Interviewer: The target is a SnoaL-like domain-containing protein from Actinomycetes, with this sequence: MTTDTQASRTVAEKFVERLGRQDPDGIQELFAEEIDWHVPGSDTFSWAGRRTRREEVAPYFTTMWPHFVHGKSEVVLERVIVDGGDVVLLAVWTHTVAATGKEFTTPAAIHLRVEDNRIVRMHLYEDTLTVEKAFNAD

The binder is a nanobody that starts as: EVQLVESGGGLVQPGRSLTLSCAASGFPVSAYGMGWYRQAPGKQRELVAAIRFRDTTYADSVKGRFTISRDNAKNSIYLQMNSLRPEDTALYYCAAAGIFDDEFDYWGQGTQVTVSS

In silico complex, binder last:
Amino acid sequence: MTTDTQASRTVAEKFVERLGRQDPDGIQELFAEEIDWHVPGSDTFSWAGRRTRREEVAPYFTTMWPHFVHGKSEVVLERVIVDGGDVVLLAVWTHTVAATGKEFTTPAAIHLRVEDNRIVRMHLYEDTLTVEKAFNAD
Amino acid sequence: EVQLVESGGGLVQPGRSLTLSCAASGFPVSAYGMGWYRQAPGKQRELVAAIRFRDTTYADSVKGRFTISRDNAKNSIYLQMNSLRPEDTALYYCAAAGIFDDEFDYWGQGTQVTVSS
């Protein structure tokens, strides 16, 4: 019998692999039909906020990625914690904002909840002040 | 499937430099522990350099001469080997550890480095 921990590990590995390949459709396939999705940010960030359906997953990435300079991003995964159906990815990432040319580095955590081999929850936690400052031209 | 392919080995004179490359597929190098190992004939395989998260580690025998690096865009790691010595002669392997594993479980076929004595 597959344990909750084994299923969570398998889904987390696929999520990390597909994120690294920048495969939005492949990432979306990992999600359940109804989801609890949250990415923080002010109303000025078109990709931020809540999403509730699987088909909204790929558009998040295709909306968000063009705001950063291609080839000037660095993601370092620091730790993955699994407890049953809960996965927490701890990372630090650096991006360069295309519109301003400013670079930022923020710690980040991604909480995934896995049920029936699908992601039902994705909540991102990051330093929103640092990110907001990088998008301001001043 | 996970694959690691090394290249850049060859025959070089002592004191010269060489750069090894390892192209990875099936996983992002930025999320995995990555390393270079070497094995000389009749000897045990030994760690040369590793990079995991923000940390690098080097064998004492190569510190100051070898540098490991990572290129996320090419999904590759490198080993810059300077001031090569005859005792650096070995088959050099690229290795990877998954996001949950502390040990290297994935290995390439290796690339030979020979430093003439």

Which site are we discussing?

Designer: A target helix spanning Arg9 to Arg21, a strand from Glu74 to Val80, and nearby Gln22 and Trp93. Nothing here is measured; every structure and outcome is predicted. Numbering is sequential along each chain, with no antibody scheme. In each contact, I name the binder's residue first and the target's second.

Interviewer: Does Phe53→Met/Ile99→Ser bind better or worse than the parent sequence, meaning the best design so far?

Designer: Worse, by prediction, so the start stays. Neither design docks convincingly, so contacts can't explain these CDR2 and CDR3 substitutions.

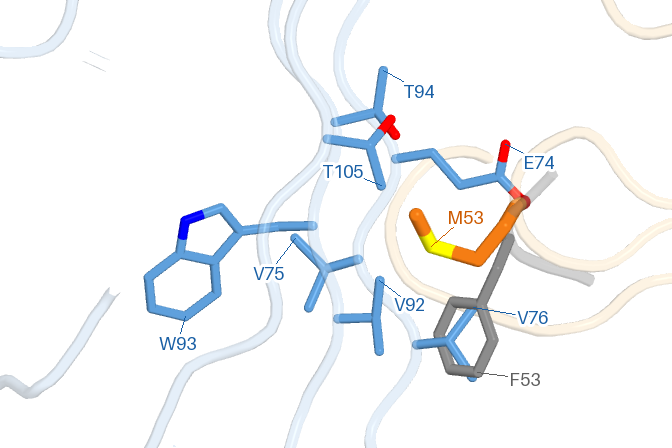
Phe53→Met near target Val76 and Val92, with the old binder overlaid on the new pose, old side chain gray, new orange and target residues blue. Throughout, dashed lines are the polar contacts of just the one model drawn; the discussion ignores those that don't recur across predictions.

Interviewer: Can Pro28→Met/Asp101→Ser be regarded as beneficial?

Designer: Yes, the predicted gain is large, and this becomes the parent sequence. A credible pose appears, with Met28 in CDR1 against Gly20, while Ser101 in CDR3 has no lasting contact. Freeing the backbone from proline or removing a negative charge could help, but I can't separate them.

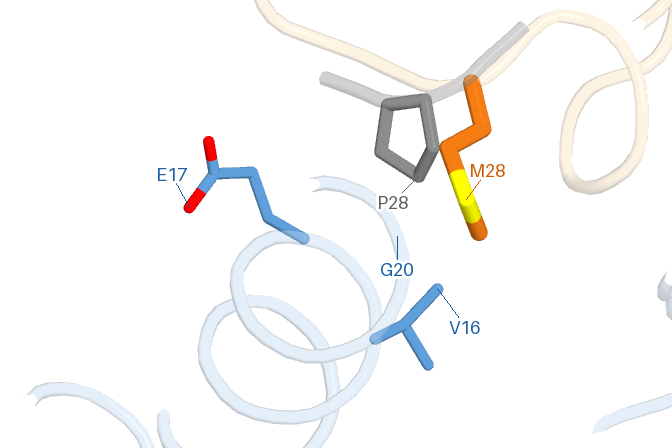
Pro28→Met near target Val16, Glu17 and Gly20.

Interviewer: Would Met28→Pro/Ala31→Leu/Phe53→Leu/Asp105→Thr be preferred?

Designer: No, the parent sequence is predicted to bind far better. Pro28 still meets Gly20, Leu31 adds Val16, and position 105 stays out of contact. Leu53 shifts from Val76 and Val92 toward Leu77 and Arg79. Although Arg54 gains a salt bridge to Glu78, Ser30 loses its backbone hydrogen bond to Leu77, suggesting a poorer fit along the strand.

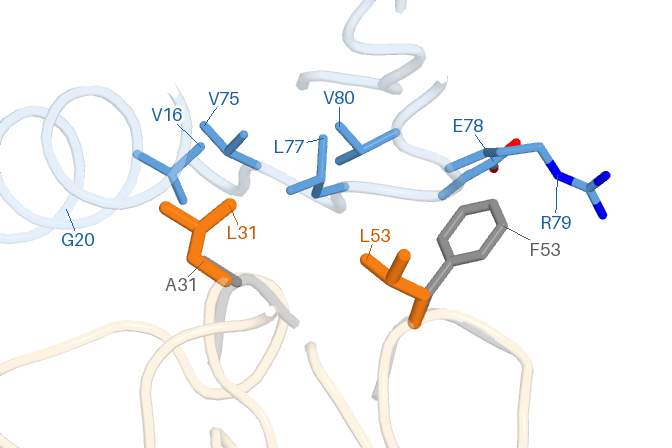
Phe53→Leu and Ala31→Leu near target Val16, Leu77 and Glu78, with the old binder overlaid on the new pose.

Interviewer: Would you keep Phe53→Leu/Gly98→Asn or drop it?

Designer: Drop it; predicted binding suffers badly, and no reliable pose remains. Gly98 has no stable partner in the parent sequence, whereas Phe53 rests on Val76, Glu78 and Val92. Losing that ring may matter, though neither substitution is isolated.

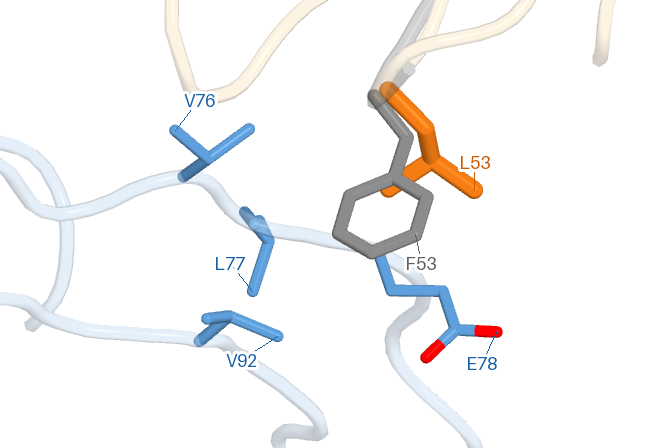
Phe53→Leu overlaid on the earlier pose, near target Val76, Glu78 and Val92.

Interviewer: Is Phe53→Leu/Phe100→Leu expected to enhance or reduce affinity?

Designer: It's expected to reduce it sharply, again leaving the pose uncertain. In the parent sequence, Phe100 in CDR3 covers Arg9, Ala12, Glu13, Val80 and Val82. Shrinking two aromatic side chains together may remove too much packing.

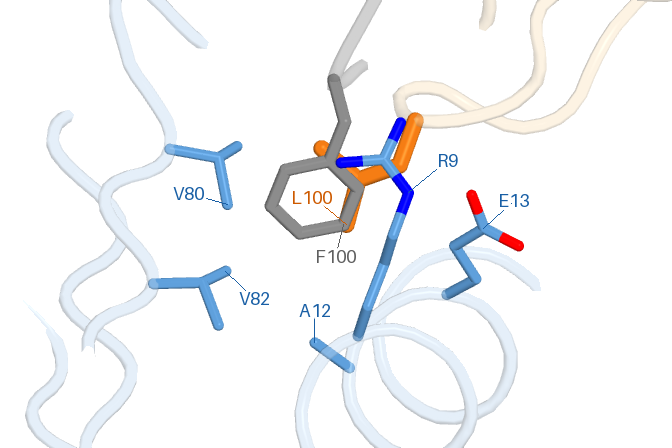
Phe100→Leu near target Arg9, Ala12 and Val80.

Interviewer: I'm considering ordering Tyr32→Phe. Better or worse?

Designer: Far worse; predicted binding drops and the pose becomes unreliable. Only a hydroxyl is removed, and Tyr32 in CDR1 has no consistent partner, so the contacts don't explain it.

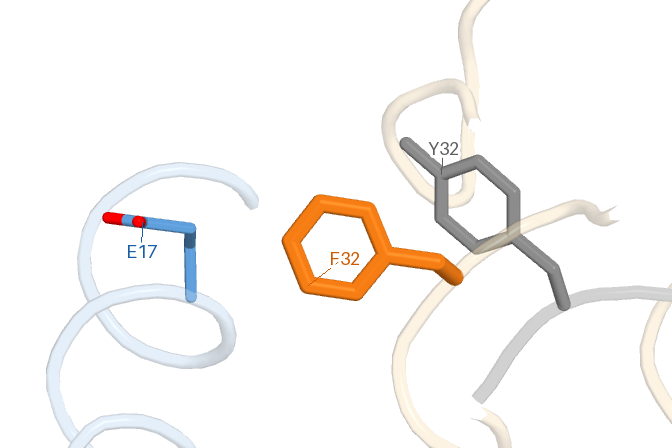
Tyr32→Phe near target Glu17.

Interviewer: Is Met28→Leu/Phe53→Met beneficial?

Designer: No, it's predicted to be detrimental. Leu28 retains the Gly20 contact, but Met53 leaves Val76 and Val92, Arg54 also leaves Val92, and Ser30 loses its backbone bond to Leu77. A flexible chain at 53 may support this region less well than a ring.

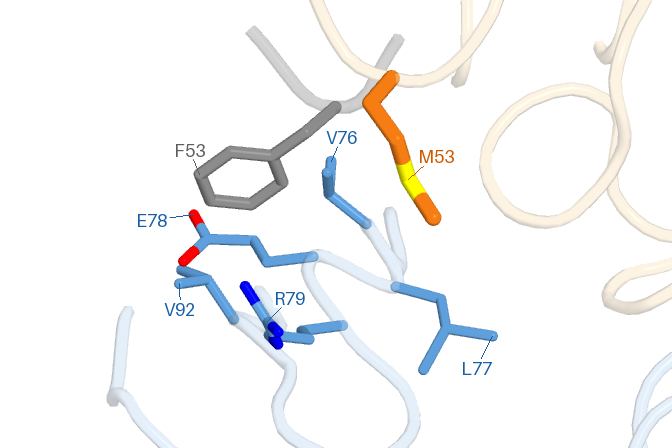
Phe53→Met near target Val76, Leu77 and Glu78.

Interviewer: Would Ala31→Phe/Phe53→Tyr be preferred?

Designer: Yes, it's predicted to bind better and becomes the parent sequence. Where Ala31 in CDR1 reaches only Leu77, Phe31 also reaches Val16, Gly20 and Val75, plausibly filling a hydrophobic patch between helix and strand. Tyr53 keeps a ring against Val76 and Glu78, and Ile99 moves from Leu77 to Val16. Either substitution could contribute.

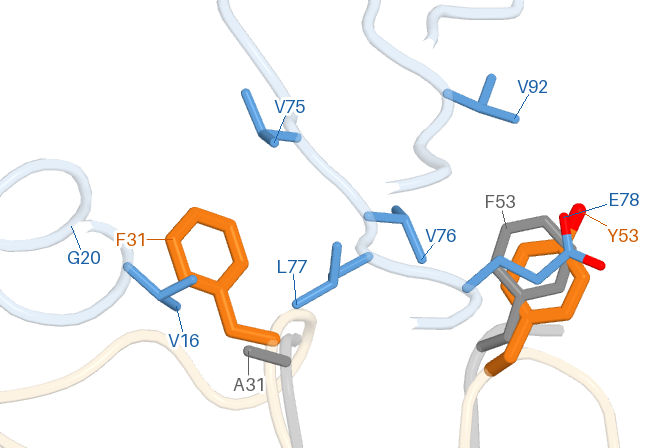
Phe53→Tyr and Ala31→Phe near target Val16, Val75, Leu77 and Glu78.

Interviewer: Keep or drop Ser30→Thr/Tyr32→Phe/Gly98→Asn/Phe100→Leu?

Designer: Keep it as the parent sequence; predicted binding improves. Asn98 adds hydrogen bonds to Glu17 and the Glu13 backbone, which glycine lacks. Leu100 gives up Val82, but its backbone bonds to Arg9. Thr30, like serine, bonds to the Leu77 backbone, Phe32 settles against Glu17, and Met28 gains a backbone bond to Gly20. Three of these substitutions appear in earlier losing variants, so context seems to matter.

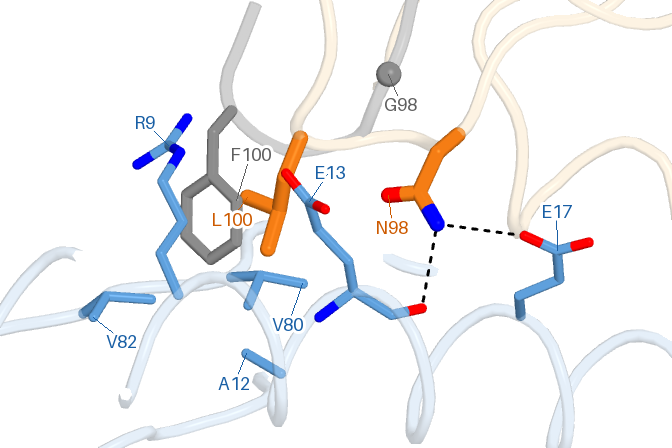
Phe100→Leu and Gly98→Asn near target Arg9, Glu13 and Glu17.

Interviewer: Should Gly26→Gln enhance or reduce affinity?

Designer: It's expected to do neither, so glycine stays. Either residue at this CDR1 position only grazes Arg21.

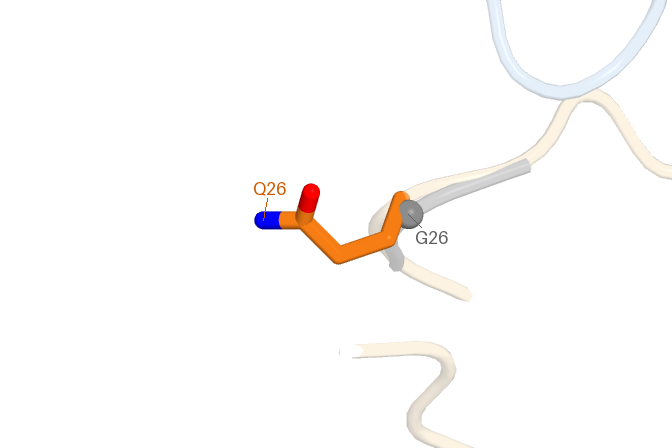
Gly26→Gln, with no target residue close enough to draw.

Interviewer: Does Asp55→Pro/Tyr106→Trp bind better or worse?

Designer: Far worse, as modelled. Proline removes the CDR2 salt bridge from Asp55 to Arg79. In CDR3, Trp106 touches Glu17 but lacks tyrosine's hydrogen bond to it. Those polar losses may contribute, as may Met28 losing its packing against Gly20 and Val75.

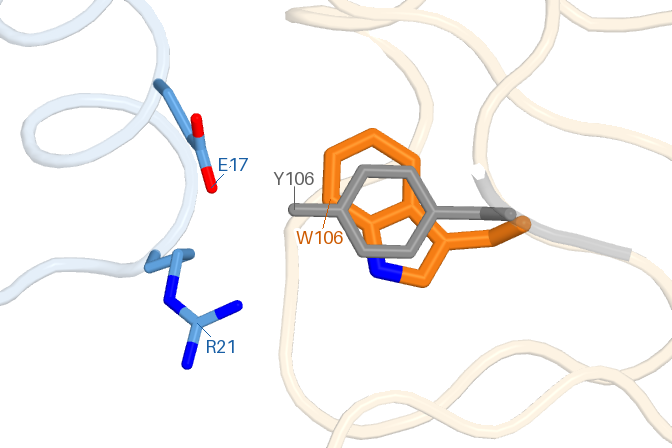
Tyr106→Trp near target Glu17 and Arg21.

Interviewer: Can Tyr53→His/Tyr106→Asn be called beneficial?

Designer: No, it's predicted to be strongly detrimental. His53 bonds to the backbone of Leu77 instead of Val80, and Asn106 seems too short to reach Glu17. Asn98 also loses its bond to Glu17, and Asp55 its bridge to Arg79.

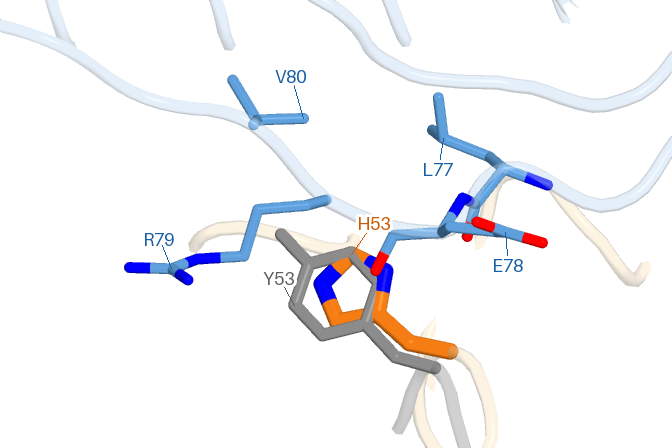
Tyr53→His near target Leu77, Glu78, Arg79 and Val80.

Interviewer: Would Leu100→Phe alone be preferred?

Designer: No, predicted binding is far better for the parent sequence. The ring adds contact with Val16, but hydrogen bonds vanish from position 100 to Arg9, Tyr53 to Val80 and Asn98 to Glu17. In this setting, its bulk may displace its neighbours.

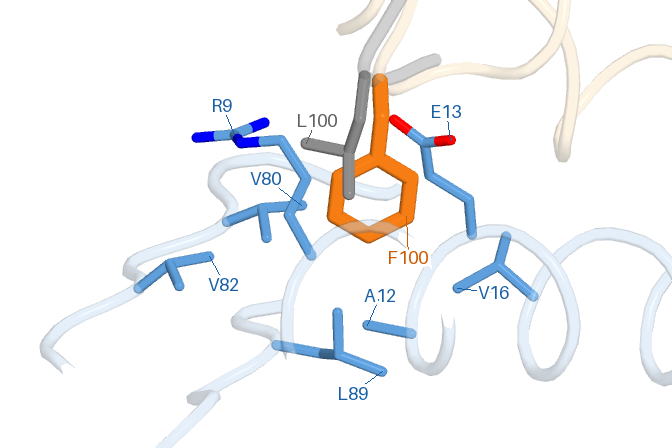
Leu100→Phe near target Arg9, Val16 and Val80.

Interviewer: Would you keep Tyr53→Phe?

Designer: Either way; predicted binding hardly shifts, and tyrosine stays. Phe53 still lies along Leu77, Glu78 and Arg79, without the hydrogen bond to Val80, suggesting the ring matters more than the hydroxyl. Asp55 loses its Arg79 bridge at no evident cost.

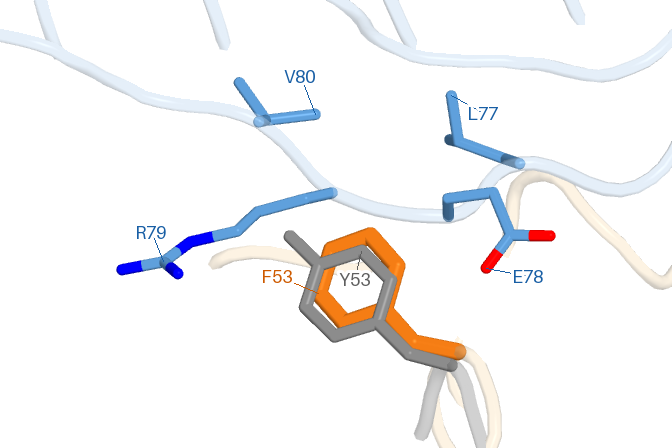
Tyr53→Phe near target Leu77, Glu78, Arg79 and Val80.

Interviewer: Is Met28→Trp expected to raise or lower affinity?

Designer: Neither is expected, so methionine stays. Trp28 preserves the backbone bond to Gly20 and adds contact with Trp93, but the links from Asp55 to Arg79 and Asn98 to Glu17 disappear. Gains and losses may cancel.

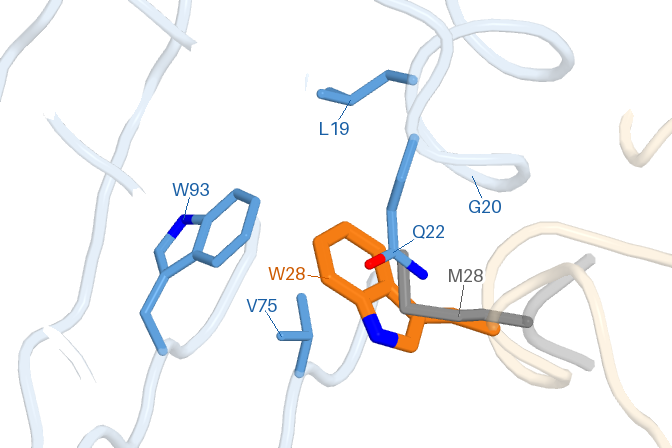
Met28→Trp near target Gly20, Gln22 and Trp93.

Interviewer: If I order Ala97→Gly, should it bind better or worse?

Designer: Better; predicted binding improves, making this the parent sequence. Neither residue at this CDR3 position holds a target contact, but Phe32 now reaches Gly20 and Arg21. Removing the methyl may let the loops settle against the helix.

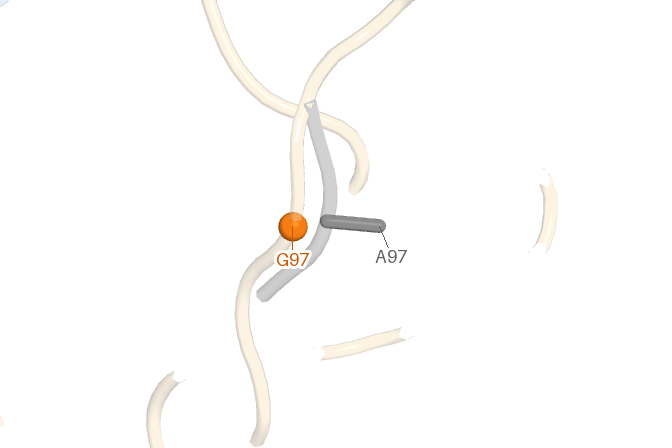
Ala97→Gly, with no target residue close enough to draw.

Interviewer: Is Arg54→Gln beneficial?

Designer: No, it's predicted to be inconsequential, and arginine stays. Gln54 in CDR2 only brushes the strand and loses the salt bridge to Glu78. That bridge may contribute little because water competes for both charges.

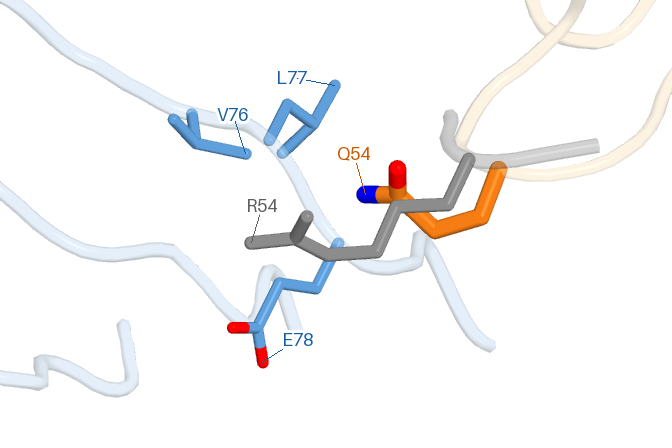
Arg54→Gln near target Val76, Leu77 and Glu78.

Interviewer: Would Leu100→Trp/Tyr106→Lys be preferred?

Designer: No, the parent sequence is predicted to bind better. Trp100 covers the same residues as leucine but loses the backbone bond to Arg9. Lys106 gives up tyrosine's bonds to Glu17 and Arg21, and Asn98 loses its bonds to Glu13 and Glu17. Either substitution could disrupt this polar network.

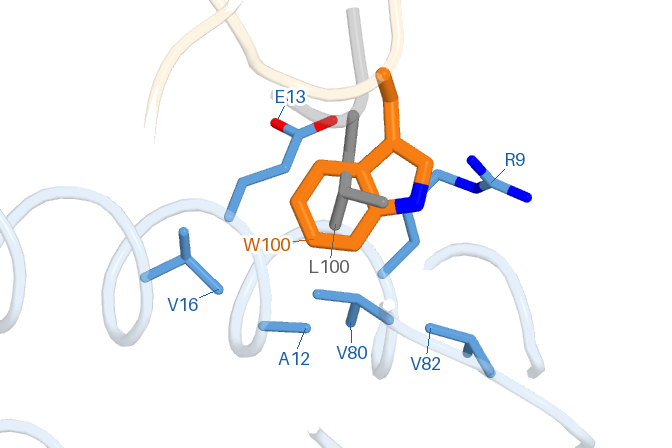
Leu100→Trp near target Arg9, Glu13 and Val80.

Interviewer: Which design is best overall?

Designer: The one carrying Pro28→Met/Ser30→Thr/Ala31→Phe/Tyr32→Phe/Phe53→Tyr/Ala97→Gly/Gly98→Asn/Phe100→Leu/Asp101→Ser. It has a confidently modelled interface and is predicted to bind far better than the start: EVQLVESGGGLVQPGRSLTLSCAASGFMVTFFGMGWYRQAPGKQRELVAAIRYRDTTYADSVKGRFTISRDNAKNSIYLQMNSLRPEDTALYYCAAGNILSDEFDYWGQGTQVTVSS

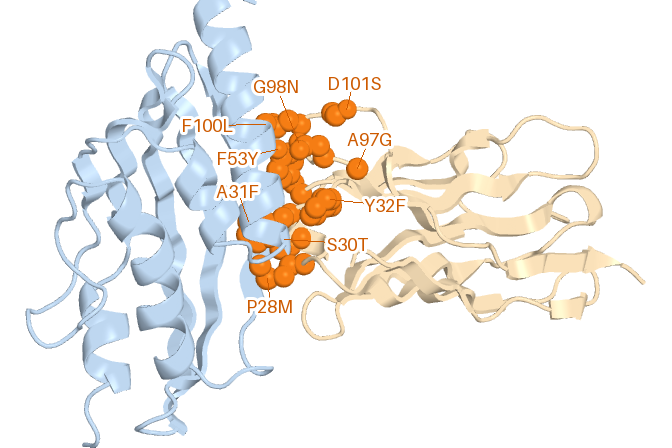
The final complex, with the target pale blue, the binder pale orange and side chains that differ from the start as orange spheres.

Interviewer: So what does this target want from a binder?

Designer: The predictions favor hydrophobic packing bordered by hydrogen bonds. In CDR1, that means Phe31 between the target's helix and strand, Phe32 against the helix, and Met28 and Thr30 bonding to the backbones of Gly20 and Leu77. Tryptophan also fits at 28. In CDR2, they favor tyrosine or phenylalanine at 53, while the salt bridges from 54 and 55 each look dispensable.

In CDR3, they favor glycine at 97, Ile99 against Val16, leucine at 100, and Asn98 and Tyr106 hydrogen bonding to Glu17. They argue against aromatic bulk at 100 once that network forms, replacing Tyr106, and leucine, methionine or histidine at 53, although the evidence against those changes at 106 and 53 comes only from combined substitutions.